# Mutating a nanobody against a cyanobacterial DUF1818 protein

A glutamate at the end of a helix is the landmark of this site on a DUF1818 domain-containing protein from Cyanobacteriota. Beside it, a hydrophobic patch runs between the helix and a strand.

Target sequence: MSRILKSGEGWRLGWDATASEFKGLVGGNDWAIELTEEEWNDFRRLSDQLHEALQQIAQELMDEERISCELESDRIWLEAEGFPNAYSLRLIVQSGRRAEGYWENALELRQALNTIEGF

Starting nanobody (VHH): EVQLLESGGGLVQPGGSLRLSCAASGFTVGDYNMSWVRQAPGKGPEWVSGIEGRYGIKYYAASVKGRFTISRDNSKNTLYLQMNSLRAEDTAVYYCARIEGFLGGLGGGPRGQGTLVTVSS

Co-folded model of the target and the binder:
Amino acid sequence: MSRILKSGEGWRLGWDATASEFKGLVGGNDWAIELTEEEWNDFRRLSDQLHEALQQIAQELMDEERISCELESDRIWLEAEGFPNAYSLRLIVQSGRRAEGYWENALELRQALNTIEGF
Amino acid sequence: EVQLLESGGGLVQPGGSLRLSCAASGFTVGDYNMSWVRQAPGKGPEWVSGIEGRYGIKYYAASVKGRFTISRDNSKNTLYLQMNSLRAEDTAVYYCARIEGFLGGLGGGPRGQGTLVTVSS
């Protein structure tokens, strides 16, 4: 079966390798954004990079502080904000159309995203 | 030898903007994690923002998020801090620093002499 659907509290992920244009889907309870394969690959890569960045900078700060980290590609902008074990994630698609998504807690979403192979 | 020279500070009204520059010599800014740190009179140093050298990830303290933007221009070997919507509590001497580890508040590496930003009516 080529279609993958996963969900949890406040998030949904979909992947359909047979789709012609929008192979990926990301969303929350009430919203979803369709992603091209390239946008999906960027989302997965940047979310991993921001997760690792947030872990590392938190180890270097003397006080626990809420930190904002951001990174972008040609297609998306991504921001993680909060603490290593509890952070929000904001996605803006900017590759010719504009869509925005927000997850208040992205830890479970990121773990689930890493279980879906995007190529 | 490593040198860092901050500039662009000055007196500005609340709500105003300033752009700070940090000219580097003796190393390539794009190869290192770089930070802005500030110190207000009578207070300890406070980490403001950083940029990670490898991927260019930009980091912001909550107190400046949405108002300040860090950037770099590797062709000029210069780090920048664009400060918008300035507030009285942003008054401080601002230092740029090369971070000897990953990004962190106070670093342990070279920093410049600082540039004074005063936000006052």
């Amino acid at each position: 079966m080529s279609r993958i659907l996963k969900s949890g509290e406040g998030w949904r992920l979909g992947w359909d390798a047979t789709a012609s244009e929008f192979k990926g889907l990301v969303g929350g309870n009430d919203w979803a954004i369709e992603l091209t394969e390239e946008e999906w690959n960027d989302f997965r890569r940047l979310s991993d990079q921001l997760h690792e960045a947030l872990q590392q900078i938190a180890q270097e700060l003397m006080d626990e502080e809420r930190i904002s980290c951001e990174l972008e590609s040609d297609r998306i902008w991504l921001e993680a904000e909060g603490f290593p074990n509890a952070y929000s994630l904001r996605l803006i698609v900017q590759s010719g159309r504009r869509a925005e998504g927000y997850w208040e807690n992205a830890l479970e979403l990121r773990q689930a995203l890493n279980t879906i192979e995007g190529f | 030898e490593v040198q860092l020279l901050e500039s662009g500070g000055g007196l500005v009204q609340p709500g105003g903007s300033l752009r700070l520059s940090c000219a580097a010599s003796g190393f390539t800014v794009g190869d290192y994690n770089m930070s802005w740190v500030r110190q207000a009179p009578g207070k300890g140093p406070e980490w403001v923002s950083g940029i990670e050298g490898r991927y260019g990830i930009k980091y912001y303290a909550a107190s400046v998020k949405g108002r300040f933007t860090i950037s770099r221009d590797n062709s000029k070997n210069t780090l920048y801090l664009q400060m918008n919507s300035l507030r009285a509590e942003d008054t401080a001497v601002y230092y740029c620093a090369r971070i000897e580890g990953f990004l962190g508040g106070l670093g342990g590496g070279p920093r410049g002499q600082g540039t004074l930003v005063t936000v006052s009516s």

The complexes described here are computer models, and every binding outcome is a prediction drawn from them, not a measurement. Numbering is sequential along each chain, without an antibody scheme.

At the start, the binder's CDR2 and adjoining framework pair with the target strand at Ser68 and Glu70 and cover the patch, while CDR3 meets the landmark Glu60. Each round mutates the parent sequence, meaning the best design so far.

## K58L

Binder Lys58, in CDR2, shares a backbone hydrogen bond with target Glu70, so what does leucine do here?

Predicted binding stays about level, and the parent sequence stands. Leucine keeps the bond and rests against Glu70, suggesting that the positive charge is dispensable.

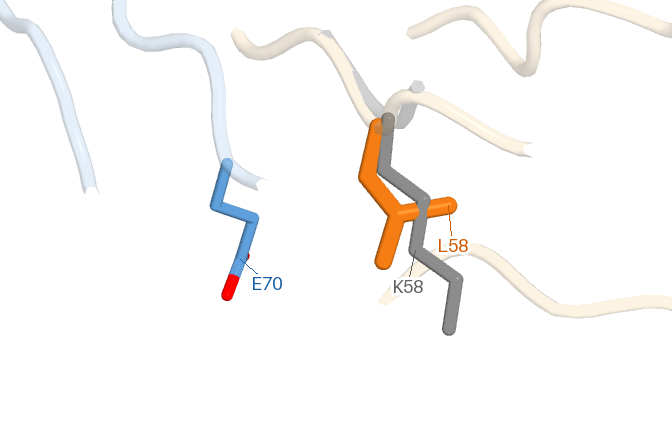
K58L beside target Glu70, with the old side chain gray, the new one orange and the target blue. In every panel, a dashed line is a polar contact in that particular model; a bond that most other predictions lack is treated as absent in the text.

## F102H

What if histidine replaces CDR3's Phe102, which touches target Gln56 and Glu60 and bonds to Glu60 through its backbone?

Little change in binding is expected, and phenylalanine stays. Histidine gives up Gln56 but touches Glu60 and hydrogen-bonds to its backbone, perhaps an even trade.

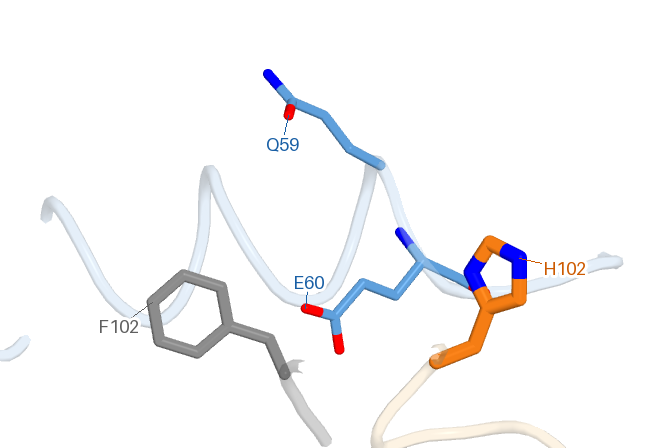
F102H near target Gln59 and Glu60, with the old binder laid onto the new pose.

## G104S

Gly104 in CDR3 only grazes target Glu60 and Leu61. How does serine compare?

The mutation is predicted to strengthen binding and enters the parent sequence. Serine sits against Glu60 and hydrogen-bonds to it through both backbone and side chain. A small hydroxyl donor probably suits that carboxylate.

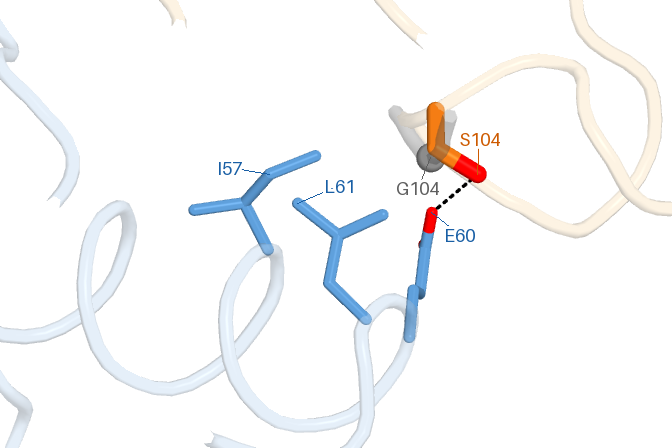
G104S with target Ile57, Glu60 and Leu61.

## L106W

What comes of putting tryptophan at CDR3's Leu106, which just brushes target Leu61?

This variant is expected to be a weaker binder and is dropped. Tryptophan finds no lasting contact with the target. So little contact is lost that the interface alone does not explain the decline.

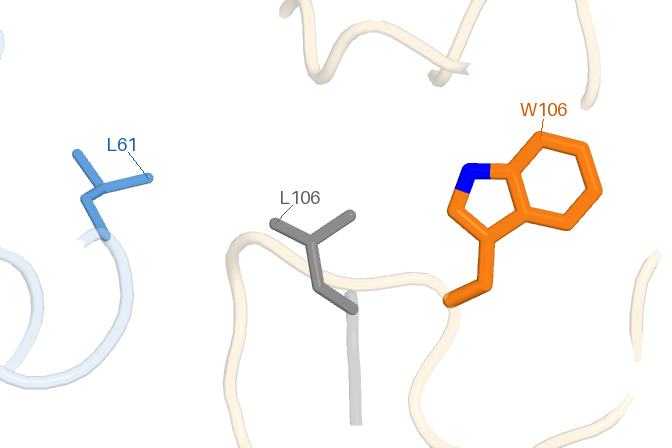
L106W near target Leu61.

## K58A

How does alanine fare in place of binder Lys58, whose backbone bonds to target Glu70?

It is predicted to weaken binding greatly, so lysine stays. The modelled complex is too uncertain for its contacts to be read. Since leucine is tolerated, the strand pairing may need support from a longer side chain.

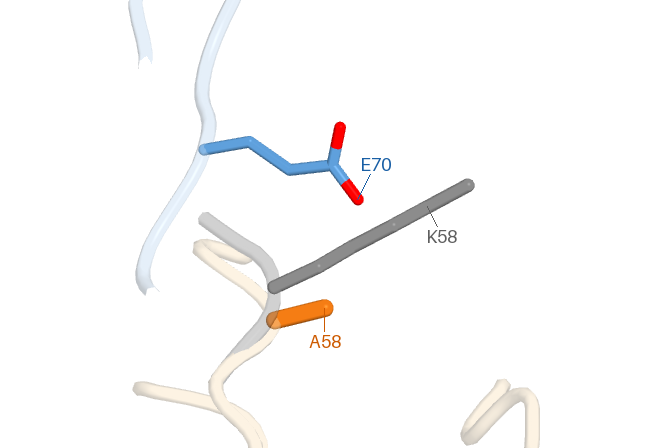
K58A beside target Glu70.

## S104H

Binder Ser104 holds target Glu60 through backbone and side chain. What happens with histidine?

A much weaker binder is expected, and serine is retained. Histidine exchanges the Glu60 bonds for contact with target Leu61 and a hydrogen bond to Glu65. Distant contacts also go, including binder Ala62's backbone bond to target Arg66, so the ring may shift the whole nanobody.

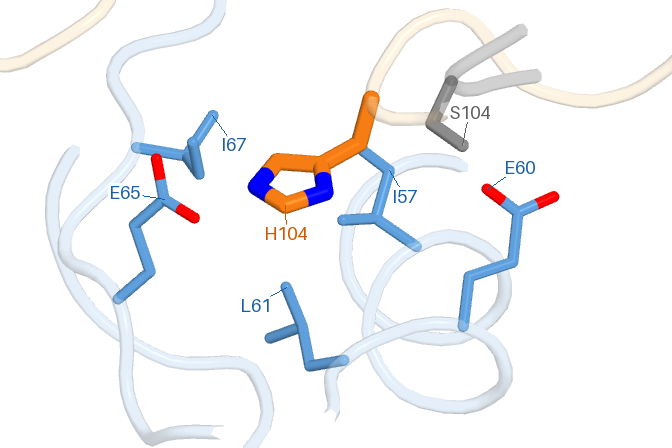
S104H among target Ile57, Glu60, Leu61, Glu65 and Ile67.

## Y55I and F102S

CDR2's Tyr55 lies against target Gln49, and CDR3's Phe102 against Glu60. What if they become isoleucine and serine, respectively?

Together they are predicted to strengthen binding, and both join the parent sequence. Each keeps its partner, while binder Trp47 loses target Ile57 and Ser104 loses its side-chain bond to Glu60. These contacts do not explain the gain, and neither mutation can be credited alone.

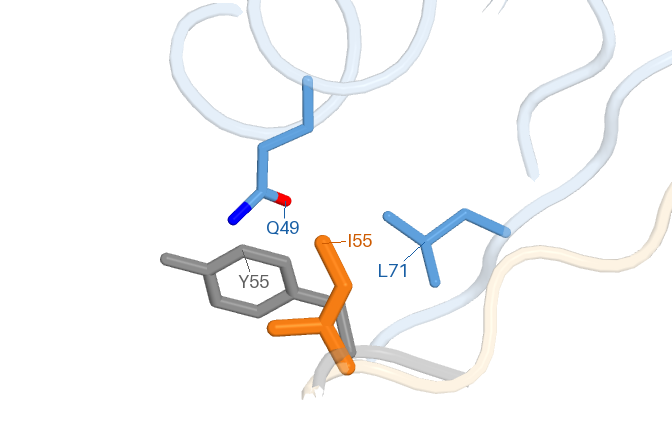
Y55I with target Gln49 and Leu71.

## S102K

With binder Ser102 resting on target Glu60, what does lysine do in its place?

Predicted binding hardly moves, and serine remains. Lysine touches Glu60 but forms no salt bridge, a reminder that neighbouring opposite charges do not always pair.

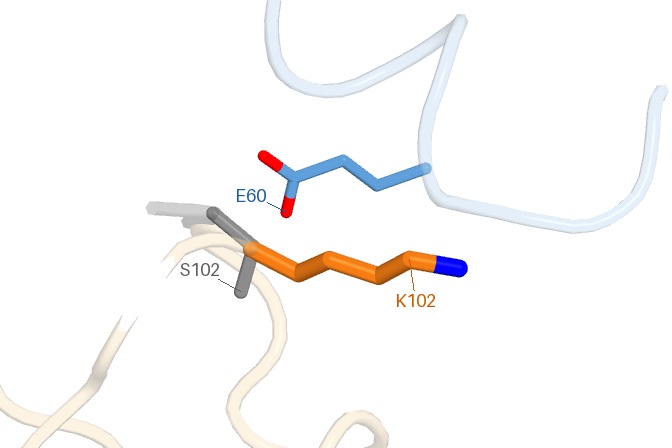
S102K beside target Glu60.

## G56N and K58V

In CDR2, Gly56 skims target Glu70 and Leu71, while Lys58 bonds to the Glu70 backbone. How do asparagine at 56 and valine at 58 perform?

The pair is predicted to weaken binding and is set aside. Asparagine adds no real contact, and valine keeps the bond while touching Glu70. Losing glycine's flexibility or shortening residue 58 could be responsible, but this round cannot separate them.

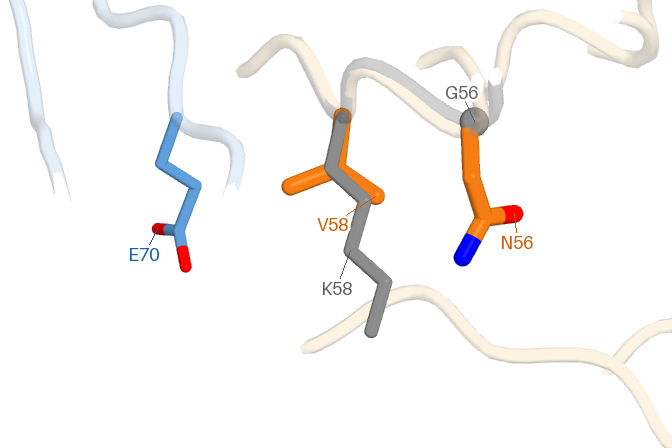
K58V and G56N with target Glu70.

## L103Y

What does tyrosine do at CDR3's Leu103, which touches target Gln56, Ile57 and Glu60 and bonds to Glu60 through its backbone?

Binding is expected to be about the same, so leucine stays. Tyrosine retains only the packing against Glu60, but binder Trp47 regains target Ile57, which may offset the losses.

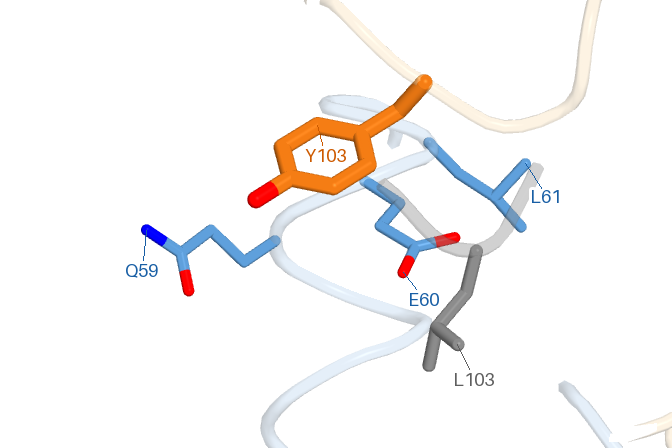
L103Y near target Gln59, Glu60 and Leu61, with the old binder laid onto the new pose.

## Y59L

CDR2's Tyr59 covers target Ala53, Ile57 and Cys69. What follows when it becomes leucine?

The result is expected to be a stronger binder and becomes the parent sequence. Leucine keeps target Ile57 and Cys69. Binder Trp47 recovers target Ile57, Leu103 trades packing on Glu60 for Ala53, and Ser104 restores its side-chain bond to Glu60. The smaller hydrophobic residue probably lets its neighbours settle against the helix.

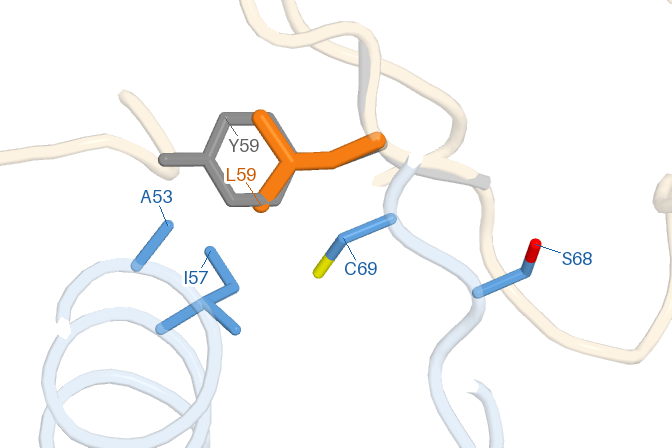
Y59L with target Ala53, Ile57, Ser68 and Cys69.

## K58A beside Leu59

Binder Lys58 still bonds to the target Glu70 backbone. How does alanine behave in the updated parent sequence?

Once again it is predicted to weaken binding sharply and is discarded. The bond disappears, leaving alanine in only faint contact with target Ser68, Cys69 and Glu70. Neighbours rearrange, with binder Ile55 losing target Leu71 and binder Ile57 losing Leu50. Even a backbone bond apparently depends on the side chain behind it.

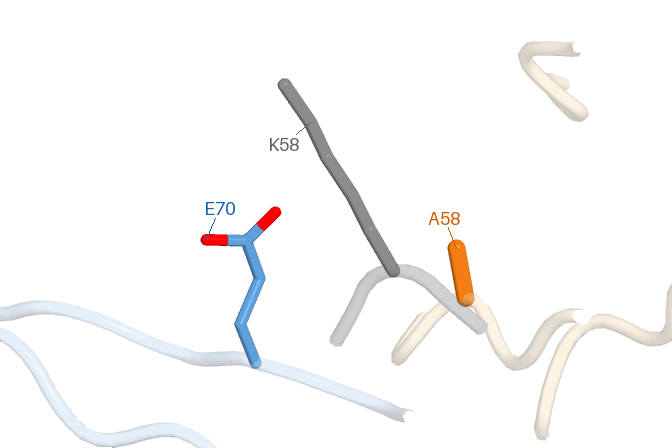
K58A next to target Glu70.

## L103F and S104G

Binder Leu103 now lies on target Ala53, Gln56 and Ile57, and both it and Ser104 bond to Glu60. What about phenylalanine at 103 with glycine at 104?

A weaker binder is expected, and neither mutation is kept. Phenylalanine reaches only Ala53, and both positions lose their Glu60 bonds, although binder Ser102 gains one. Undoing the earlier serine gain likely contributes, but phenylalanine's share is unknown.

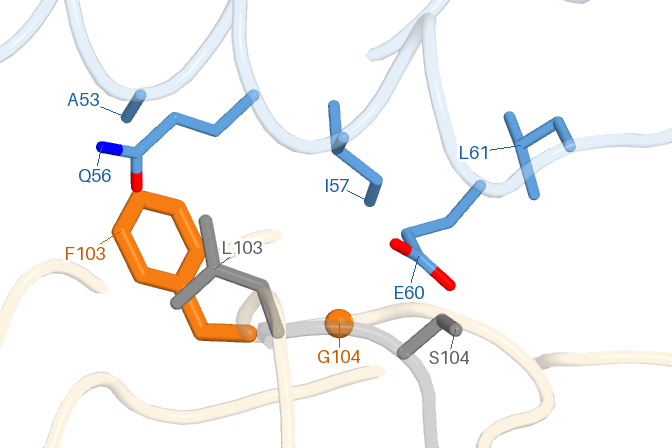
L103F and S104G with target Ala53, Gln56, Ile57, Glu60 and Leu61.

## I55K and L103V

Binder Ile55 touches target Gln49 and Leu71, while Leu103 lies along the target helix. What if they become lysine and valine, respectively?

The combination is predicted to weaken binding substantially, leaving the parent sequence unchanged. Lysine keeps only Gln49, and valine has no stable target contact, though binder Ser102 gains a bond to Glu60. Lost hydrophobic cover at either position, or both, may be the cause.

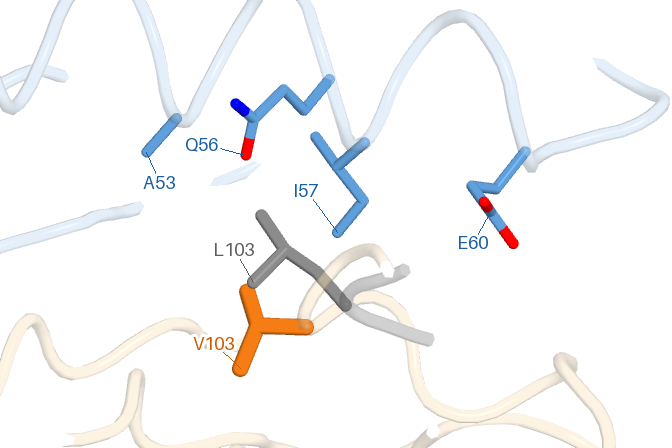
L103V with target Ala53, Gln56, Ile57 and Glu60.

## S102R

How does arginine compare with binder Ser102, which sits against target Glu60?

It is predicted to weaken binding, so serine stays. Arginine touches Glu60 without a salt bridge, and binder Ser104 stops packing there. Lysine was tolerated in an earlier parent sequence, so crowding by arginine's broad tip seems a likelier cause than charge.

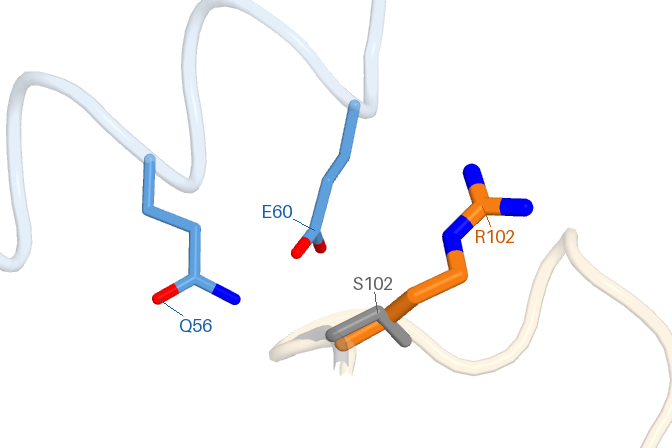
S102R near target Gln56 and Glu60.

## S104D

What happens when aspartate replaces binder Ser104, with its hydrogen bonds to target Glu60?

This design is expected to be a far weaker binder and goes no further. Aspartate scarcely reaches Glu60 or Leu61, and binder Leu103 loses target Ala53. A carboxylate cannot donate serine's hydrogen bond and probably repels Glu60.

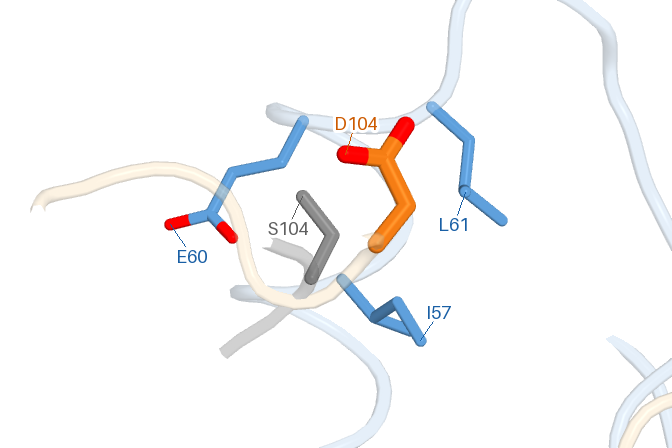
S104D with target Ile57, Glu60 and Leu61.

## S104R

And what if the same Ser104, bonded to target Glu60, becomes arginine?

Predicted binding is essentially unchanged, and serine is kept. Arginine touches target Ile57, hydrogen-bonds with Glu60 and forms a salt bridge to Glu65, while binder Gly105 adds a backbone bond to Glu60. However, binder Trp47 and Leu59 both lose target Ile57, and Trp47 also loses Leu61. Polar gains may be cancelled by hydrophobic losses.

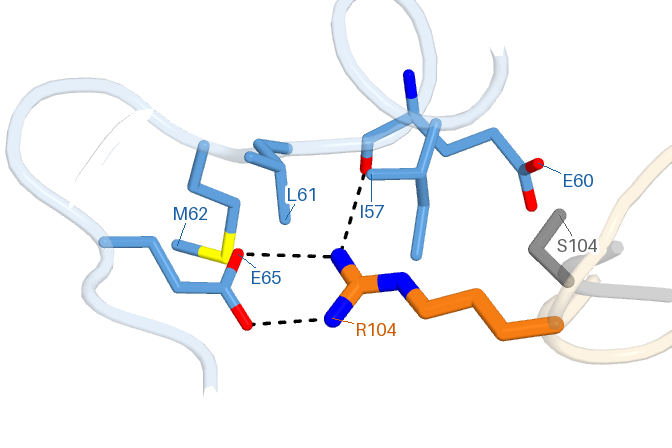
S104R among target Ile57, Glu60, Leu61, Met62 and Glu65.

## K58R

What does arginine do in place of binder Lys58, the backbone partner of target Glu70?

No real shift in binding is predicted, and lysine remains. Arginine preserves the backbone bond and adds packing and a salt bridge with Glu70. As with leucine, supporting the strand pairing seems to matter more than charge.

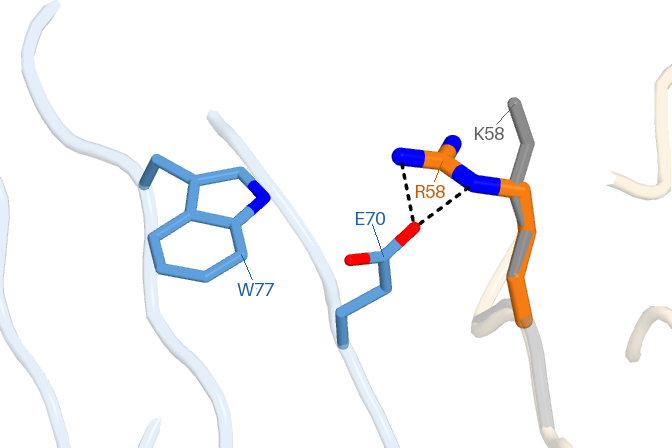
K58R with target Glu70 and Trp77.

## Y55I, Y59L, F102S and G104S together

The best design overall carries these four mutations. It is expected to be a much stronger binder than the starting nanobody, and its interface is modelled with confidence.

Final sequence: EVQLLESGGGLVQPGGSLRLSCAASGFTVGDYNMSWVRQAPGKGPEWVSGIEGRIGIKLYAASVKGRFTISRDNSKNTLYLQMNSLRAEDTAVYYCARIEGSLSGLGGGPRGQGTLVTVSS

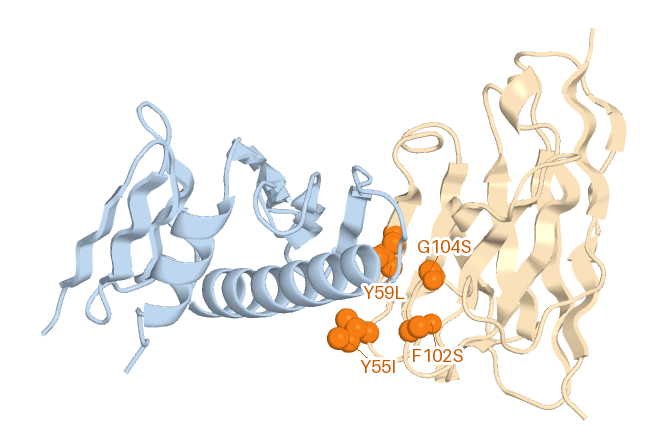
The final complex, with the target pale blue, the binder pale orange and side chains that differ from the start as orange spheres.

## What does this target want from a binder?

The predictions favor backbone pairing between binder Lys58, Tyr60 and Ala62 and target Glu70, Ser68 and Arg66, respectively. Position 58 accepts lysine, arginine or leucine. Nearby, binder Lys65 forms salt bridges with target Glu79 and Glu81, although no round tests their value.

They also favor hydrophobic cover from binder Trp47, Ile55, Ile57, Leu59 and Leu103 over the patch around target Ala53, Ile57, Cys69 and Leu71. Leucine is preferred to tyrosine at 59, whereas the two perform alike at 103.

At target Glu60, the models favor a hydrogen-bond donor at binder position 104 that stays engaged with the glutamate, with serine doing as well as arginine. Position 102 is more tolerant, and serine suffices.

The predictions argue most strongly against alanine at 58 and aspartate or histidine at 104, and also against arginine at 102 and tryptophan at 106. I55K with L103V is strongly disfavored, and G56N with K58V and L103F with S104G less so, though each is judged only as a pair.